Side-Chain Substitutions in an Antibody Fv Against Ribosomal Protein uS5

A tyrosine in a loop of uS5, a protein of the bacterial small ribosomal subunit, marked the place where both chains of a designed antibody Fv met their target.

The target sequence: MQEAGIGTTTDGIQEKLVAVRRTAKVVKGGRVFGFSALVVAGDGDGKVGFGLGKAREVPSAIQKATENARRNMISVPLYGATLHHAIKATHASSTVLMLPASEGTGVIAGNAMRAIFEVMGVQNVLAKCIGSSNPINVVRATFKGLKQMETPESVAAKRGKAIEEIVE

The starting Fv: VH: QVQLVQSGAEVKKPGASVKVSCKASGYTFDLYYMNWVRQAPGQGLEWMGWIIPAFGITNYAQKVQGRVTMTADTSTSTAYMDLRSLRSDDTAVYYCARSPIMYSNRALDVWGQGTTVTVSS VL: DIVMTQTPLSLSVTPGQPASISCKSSQSLVNKYGVTFLYWYLQKPGQPPQLLIYKVSNRFSGVPDRFSGSGSGTDFTLKISRVEAEDVGIYYCMQGRQLPYTFGQGTKVEIK

A model of the two together, with the target as the first chain:
């Protein structure tokens, strides 16, 4: 298992390695050994993605995961450097809870969720994982939750109401 | 239907403790602060503190700091307020009230029915 | 602590007539993102408080449109355009700008 932060590239995208696993795949004629990597990437301003990559060697698995992360970004509206509201989401047996937090709190989260928040520009958040801590499931649950993020503007547009009627 | 149901009235002597419960139903308990607000007879409302149930993080008003403990049991969706070293001026109706865990909204949008605590010698 | 001051403390209103309640805070209730943390509650006789208005002017679900809130910064007003018998009770403003949250003294509204 390899721990590493992947620094900001020249285009301002931050990348972080979340997990590397050794793999074995049964095929005709025997077993093929390799690696699987999970990478998150973000612009530090609400844009964030994750990717999985598989290869015979770790650097190649990470490169594929990074390319996939960059290709599959979502835009998440933020409230300054935190979330607009609390979110709870589940994928498989992993449940994540993410709460907005005041300035000075920092990112209080496990490794997988921390990596996501850091690359997307969240500086203050309280988060926990309930159930399985499998990093792929935790990341998928987190993204499922982040897609649910709403603002007063997005709620007003959805309802056809003036923003001042919602103001939150 | 969103509902907060509190434990029954209590009569206590000075120096004793009281623990009031607040059972929540009809909503996702982990997404809301649980606040406690009290109202002495004929008086206004006084915020006592809140808890973030999933994390056990609390914030207490200075006036009750050191005498109050707020807890929550997320498996039963129940919040508790324990007030110790009771004095006659702690005689009040105690309310639980939820507020959304949101950066920009602190509304107390659902209230319990209230629990009367009487402290007399 | 932010002090919240309501005037008047008591109000006797002929049914169908308007009522107006003032709430003044000792500090601005606006944060750096322009959100104003001012809330109005009604406590009817024998009941817990109930939310009427959140963030100055937004009516909570189920609140009649005869209730309206206005104001900015430190000066806020709740208006009832036509007072009805069911509007009797004590009205409180609350600030949520900073902890501890604080309430005004209350304004008792009665029908004469």

All structures and binding outcomes here were predicted by computer rather than measured. Numbering runs sequentially along each chain, not by an antibody scheme. Binder residues are marked VH or VL, and the loop tyrosine is target Tyr79. Each mutant was built from, and compared with, the best design so far, called the parent.

1. A change was made to the binder: VH aspartate 30 to phenylalanine. The predicted outcome was a decline in binding. In CDR-H1, the aspartate had formed a salt bridge with target Lys88 and rested against target Leu97. The mutant could not be placed reliably, so its contacts were unknown, but loss of the charge pair was a plausible cause. The parent was kept.

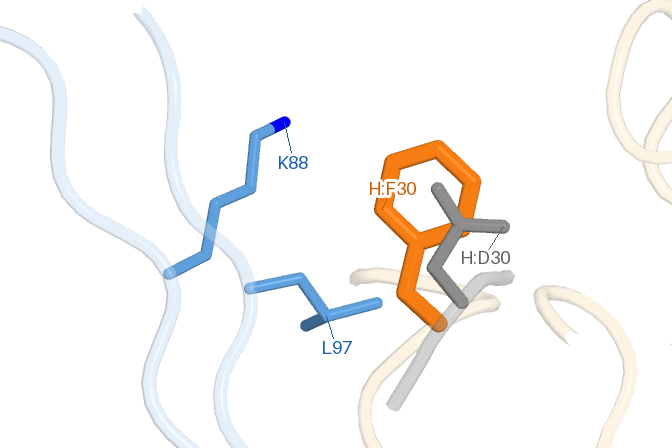
VH aspartate 30 to phenylalanine, with the old side chain gray, the new one orange, and target Lys88 and Leu97 blue. Only one of the repeated predictions is pictured each time, with dashes for its possible hydrogen bonds; the text counts only contacts that most of the models share.

2. Introducing VL lysine 55 to isoleucine gave no real shift in predicted binding. The CDR-L2 lysine had leaned on target Val167, whereas isoleucine found no lasting partner. The Fv moved, bringing VL Tyr54 against target Ile163, which may have offset the loss. The lysine was retained.

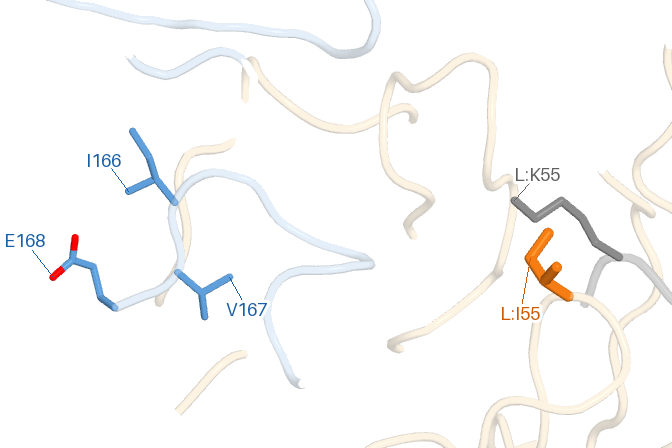
VL lysine 55 to isoleucine, with target Ile166, Val167 and Glu168.

3. With VL asparagine 31 changed to arginine, the Fv ended up a far weaker predicted binder. This CDR-L1 asparagine had hydrogen-bonded to target Tyr79, and no dependable arrangement emerged for the mutant. A long, charged side chain probably could not fit where a short amide had met the tyrosine. The substitution was dropped.

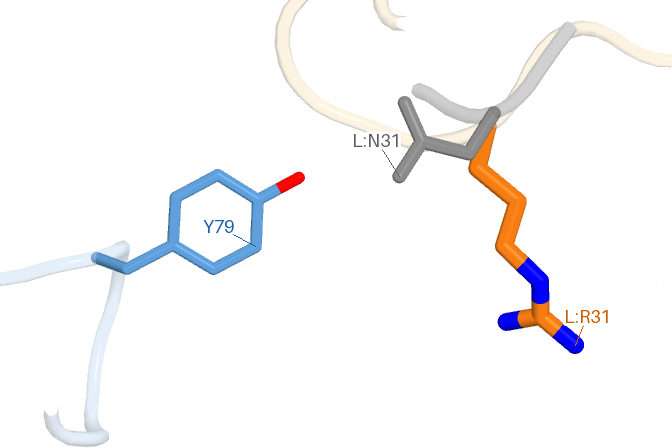
VL asparagine 31 to arginine, with target Tyr79.

4. Under the substitution of VL valine 35 to aspartate, predicted binding was better. The valine, also in CDR-L1, had only grazed target Tyr79, but aspartate formed a hydrogen bond to it, and the Fv shifted position. A carboxylate is a good acceptor for a tyrosine hydroxyl, which probably explained the gain. This mutant became the parent.

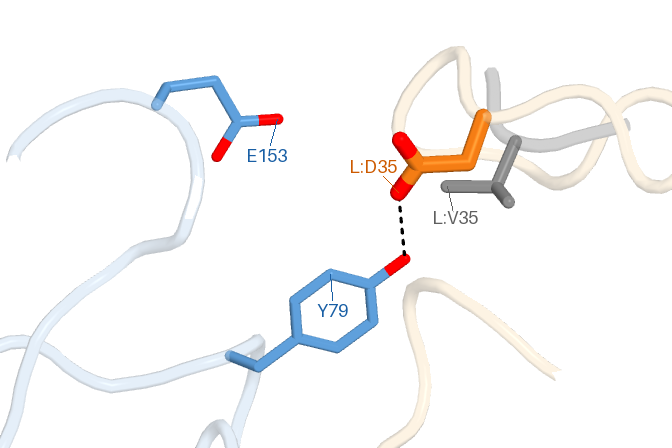
VL valine 35 to aspartate, with target Tyr79 and Glu153.

5. Modelled binding after VL tyrosine 54 to glutamine was essentially preserved. In this parent the framework tyrosine had no consistent contact with the target, and glutamine made none either, so there was apparently little to lose or gain. The tyrosine stayed.

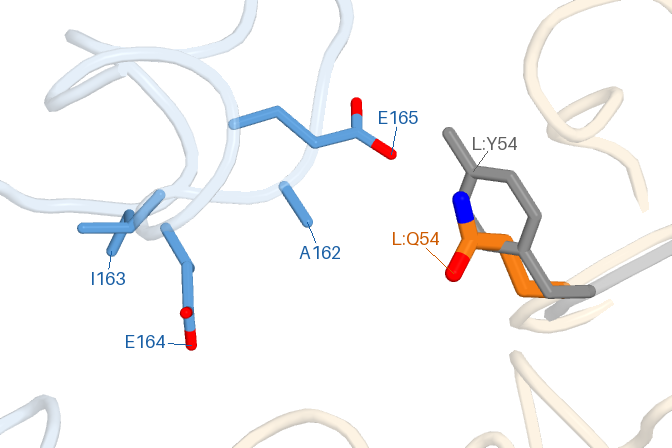
VL tyrosine 54 to glutamine, with target Ala162, Ile163, Glu164 and Glu165.

6. Against the target, the VH tyrosine 103 to proline mutant was predicted to perform far better than the parent. The CDR-H3 tyrosine had lain against target Tyr79, Thr82 and Ser102. Proline kept the first of these and exchanged the others for target His84 and Pro100. Its compact ring may have seated more snugly among these loop residues while restraining the CDR-H3 backbone. The substitution was carried forward.

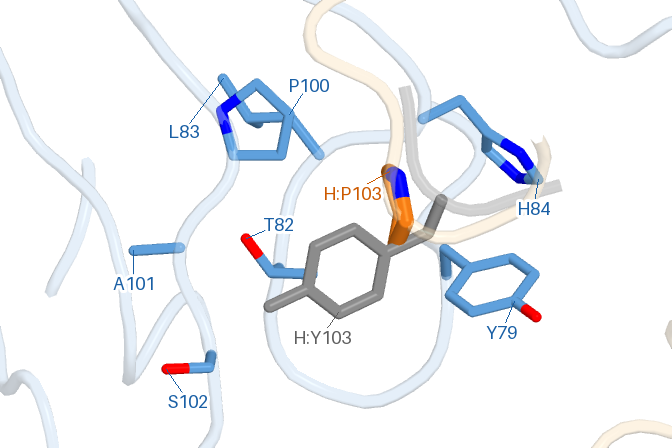
VH tyrosine 103 to proline, with target Tyr79, Thr82, His84, Pro100 and Ser102.

7. Three changes were made together: VH tyrosine 32 to phenylalanine, VH proline 103 to tyrosine and VL tyrosine 101 to phenylalanine. The computed outcome was a decline in binding. VH Tyr103 returned to target Tyr79, Thr82 and Ser102, adding a main-chain hydrogen bond with target His84. VH position 32 lost a glancing contact with target Glu168, and neither residue at VL position 101 engaged the target steadily. Mutant 6 suggested that losing the proline was the main cost, although this combination could not separate the effects. The parent was kept.

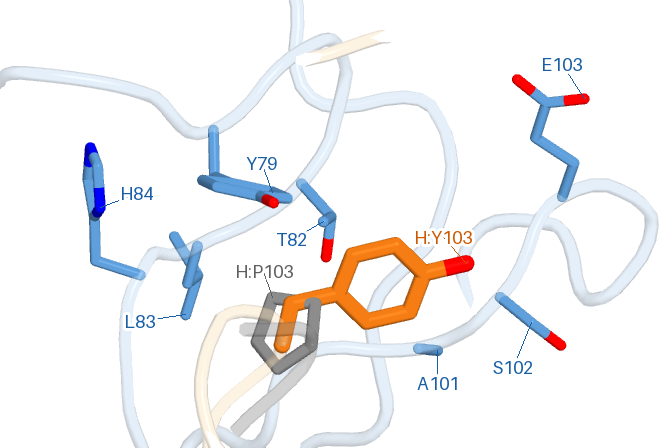
VH proline 103 to tyrosine, with target Tyr79, Thr82, His84 and Ser102.

8. Introducing VH isoleucine 52 to leucine, VH alanine 54 to arginine and VH aspartate 109 to asparagine gave a steep decline in predicted binding. In CDR-H2, VH Ile52 had brushed target Leu99 and Leu126, and the backbone of VH Ala54 had hydrogen-bonded to target Lys128. In CDR-H3, VH Asp109 had lain near the like-charged target Glu168. The mutant's position was too uncertain to interpret. Arginine beside a lysine could have brought crowding and repulsion, but no substitution was tested alone, and all were discarded.

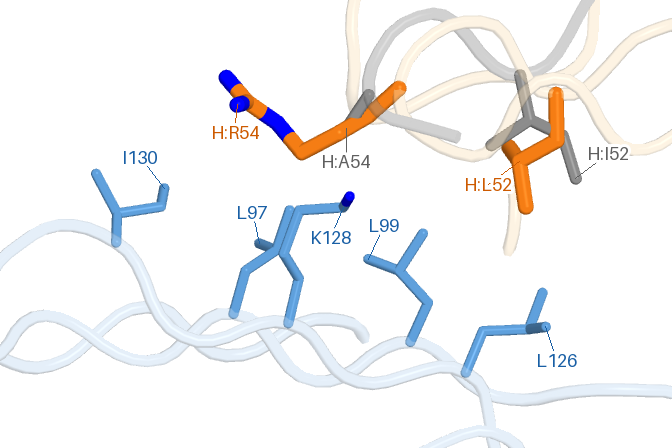
VH alanine 54 to arginine and VH isoleucine 52 to leucine, with target Leu99, Leu126 and Lys128.

9. With VH leucine 31 changed to methionine, the Fv ended up binding much like the parent in the model. Both side chains sat against target Ala86 and Ile87, as might be expected of flexible hydrophobic groups of similar size. Packing lapsed between VH Asp30 and target Leu97, and between VH Ile101 and target Ala86, without evident cost. Leucine was retained.

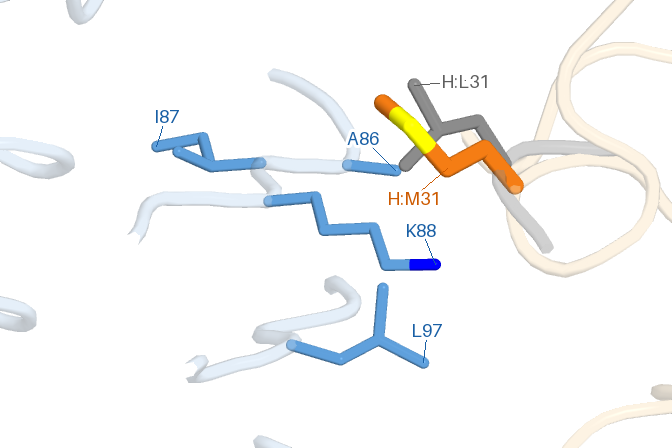
VH leucine 31 to methionine, with target Ala86, Ile87, Lys88 and Leu97.

10. Under the combination of VH threonine 28 to aspartate, VH proline 100 to tyrosine and VL arginine 59 to threonine, predicted binding was better. In CDR-H1, where threonine had scarcely reached target Lys88, VH Asp28 packed against it and formed a salt bridge, and VH Asp30 also closed against that lysine. In CDR-H3, VH Tyr100 replaced a proline that had no steady partner. It lay against target His85 and Val167 and hydrogen-bonded to that histidine and to the backbone of target Ala86. In CDR-L2, VL Thr59 skimmed target Glu165, where arginine had made no lasting contact, while VL Tyr54 gained packing and a hydrogen bond with that glutamate. The added charge pair and the new tyrosine contacts were both plausible contributors, but the credit could not be divided. This mutant became the parent.

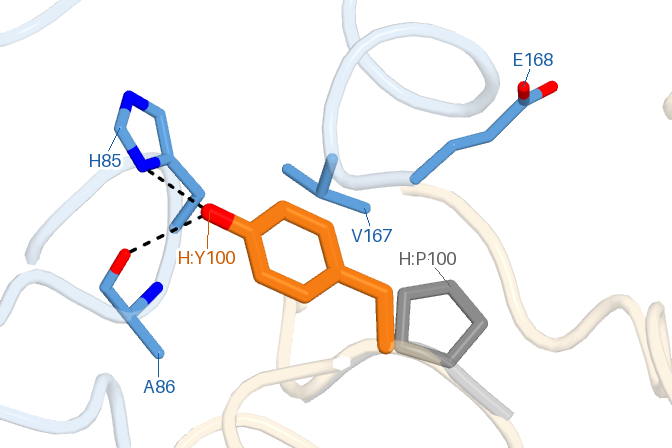
VH proline 100 to tyrosine, with target His85, Ala86, Val167 and Glu168.

11. Predicted binding after VH leucine 31 to tryptophan was severely impaired. The CDR-H1 leucine had fitted against target Ala86 and Ile87, whereas the mutant yielded no trustworthy complex. Because methionine had been tolerated, the likely difficulty was the bulk and rigidity of the indole ring. The parent was kept.

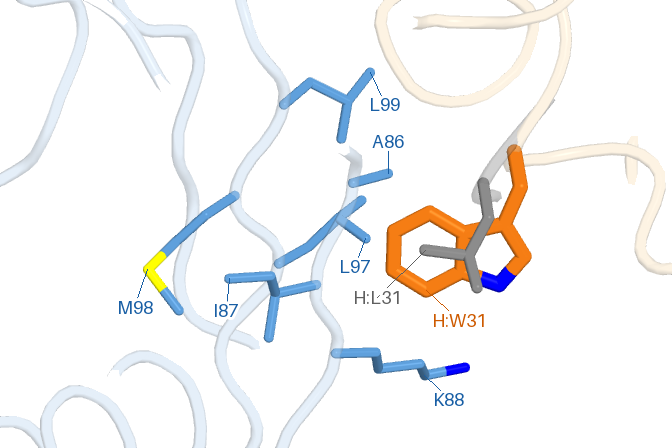
VH leucine 31 to tryptophan, with target Ala86, Ile87, Lys88 and Leu97.

12. Against the target, the VH tyrosine 32 to phenylalanine mutant was computed to perform on par with the parent. Without its hydroxyl, this CDR-H1 ring no longer rested on target Val167. VH Asn105 also parted from target Glu164, and VL Tyr54 from target Glu165, suggesting that these contacts near the target's C terminus contributed little. The substitution was not adopted.

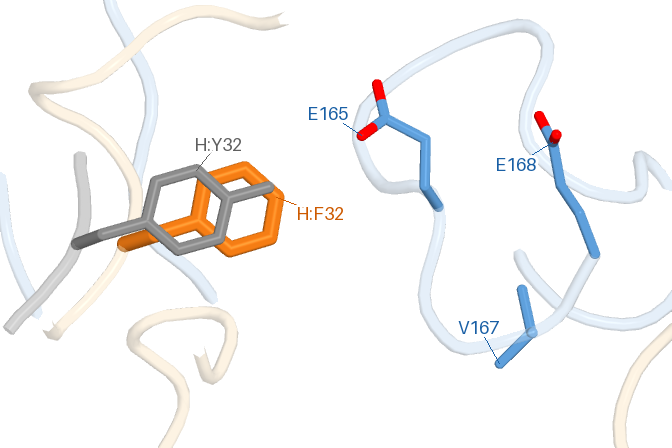
VH tyrosine 32 to phenylalanine, with target Glu165, Val167 and Glu168.

13. A change was made in CDR-L2: VL serine 61 to asparagine. The predicted outcome was no appreciable change in binding. The hydrogen bond from this residue's backbone to target Glu165 survived, and asparagine added packing on that glutamate. Meanwhile VL Tyr54 lost its hold on target Glu164 and Glu165. The effects may have cancelled, or each may have been small. Serine stayed.

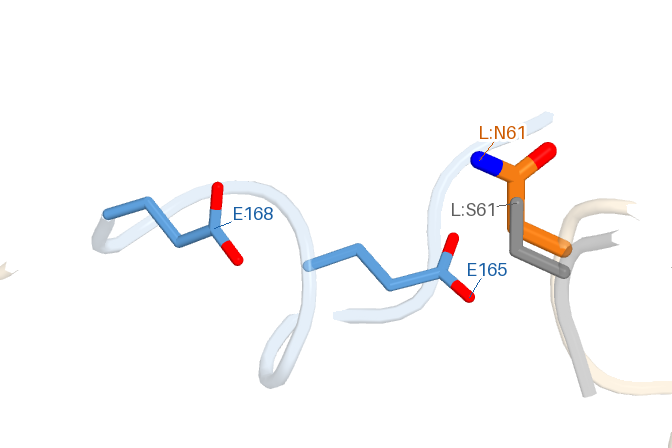
VL serine 61 to asparagine, with target Glu165 and Glu168.

14. Introducing VH isoleucine 57 to methionine, VH tyrosine 100 to tryptophan and VH proline 103 to valine gave a decline in predicted binding. VH Met57 kept the CDR-H2 contact with target Leu126. VH Trp100 still lay on target His85 but lost the tyrosine's hydrogen bonds and its contact with target Val167. VH Val103 retained proline's partners and added a main-chain hydrogen bond with target His84. Elsewhere, packing appeared at target Leu97 and Pro152, while contacts were lost at target Glu164 and Glu165. The missing hydroxyl or a less restrained loop could have accounted for the decline, but neither was isolated. The parent was kept.

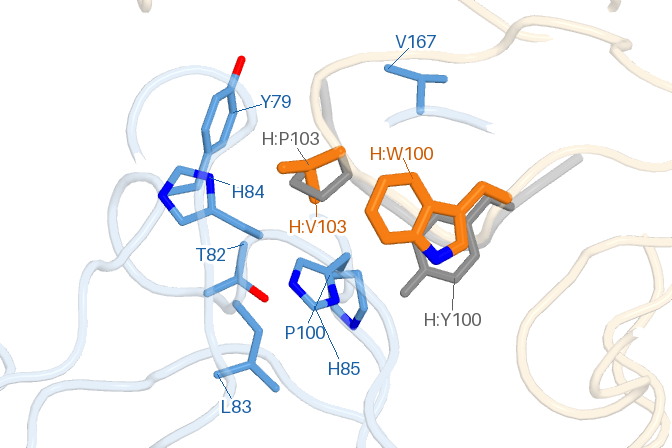
VH proline 103 to valine and VH tyrosine 100 to tryptophan, with target Tyr79, His84, His85, Pro100 and Val167.

The best design of the series was mutant 10, predicted to bind far better than the starting Fv. It differed from the start by VH Asp28, VH Tyr100, VH Pro103, VL Asp35 and VL Thr59.

Its sequence: VH: QVQLVQSGAEVKKPGASVKVSCKASGYDFDLYYMNWVRQAPGQGLEWMGWIIPAFGITNYAQKVQGRVTMTADTSTSTAYMDLRSLRSDDTAVYYCARSYIMPSNRALDVWGQGTTVTVSS VL: DIVMTQTPLSLSVTPGQPASISCKSSQSLVNKYGDTFLYWYLQKPGQPPQLLIYKVSNTFSGVPDRFSGSGSGTDFTLKISRVEAEDVGIYYCMQGRQLPYTFGQGTKVEIK

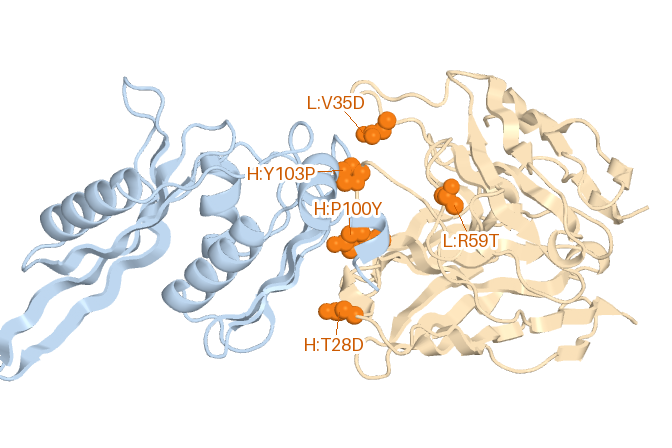
The whole final complex, with the target pale blue, the binder pale orange and the side chains that differ from the start as orange spheres.

The predictions favored short polar side chains, VL Asn31 and VL Asp35, as hydrogen-bond partners for target Tyr79, with a compact proline at VH 103 packed alongside. They favored acidic residues facing target Lys88, at VH 30 and probably VH 28, and a medium-sized hydrophobic residue at VH 31. Tyrosine at VH 100 appeared to suit target His85 and Ala86, although, like VH Asp28, it was tested only in combination. VH Phe55 and VH Ile101 covered the hydrophobic surface around target Leu99, and VL Lys32 paired with target Glu103, but none was varied. Single substitutions facing the target's C-terminal segment made little difference. The choices to avoid, on these predictions, were phenylalanine at VH 30, tryptophan at VH 31, tyrosine at VH 103, arginine at VL 31 and, less certainly, arginine at VH 54 beside target Lys128.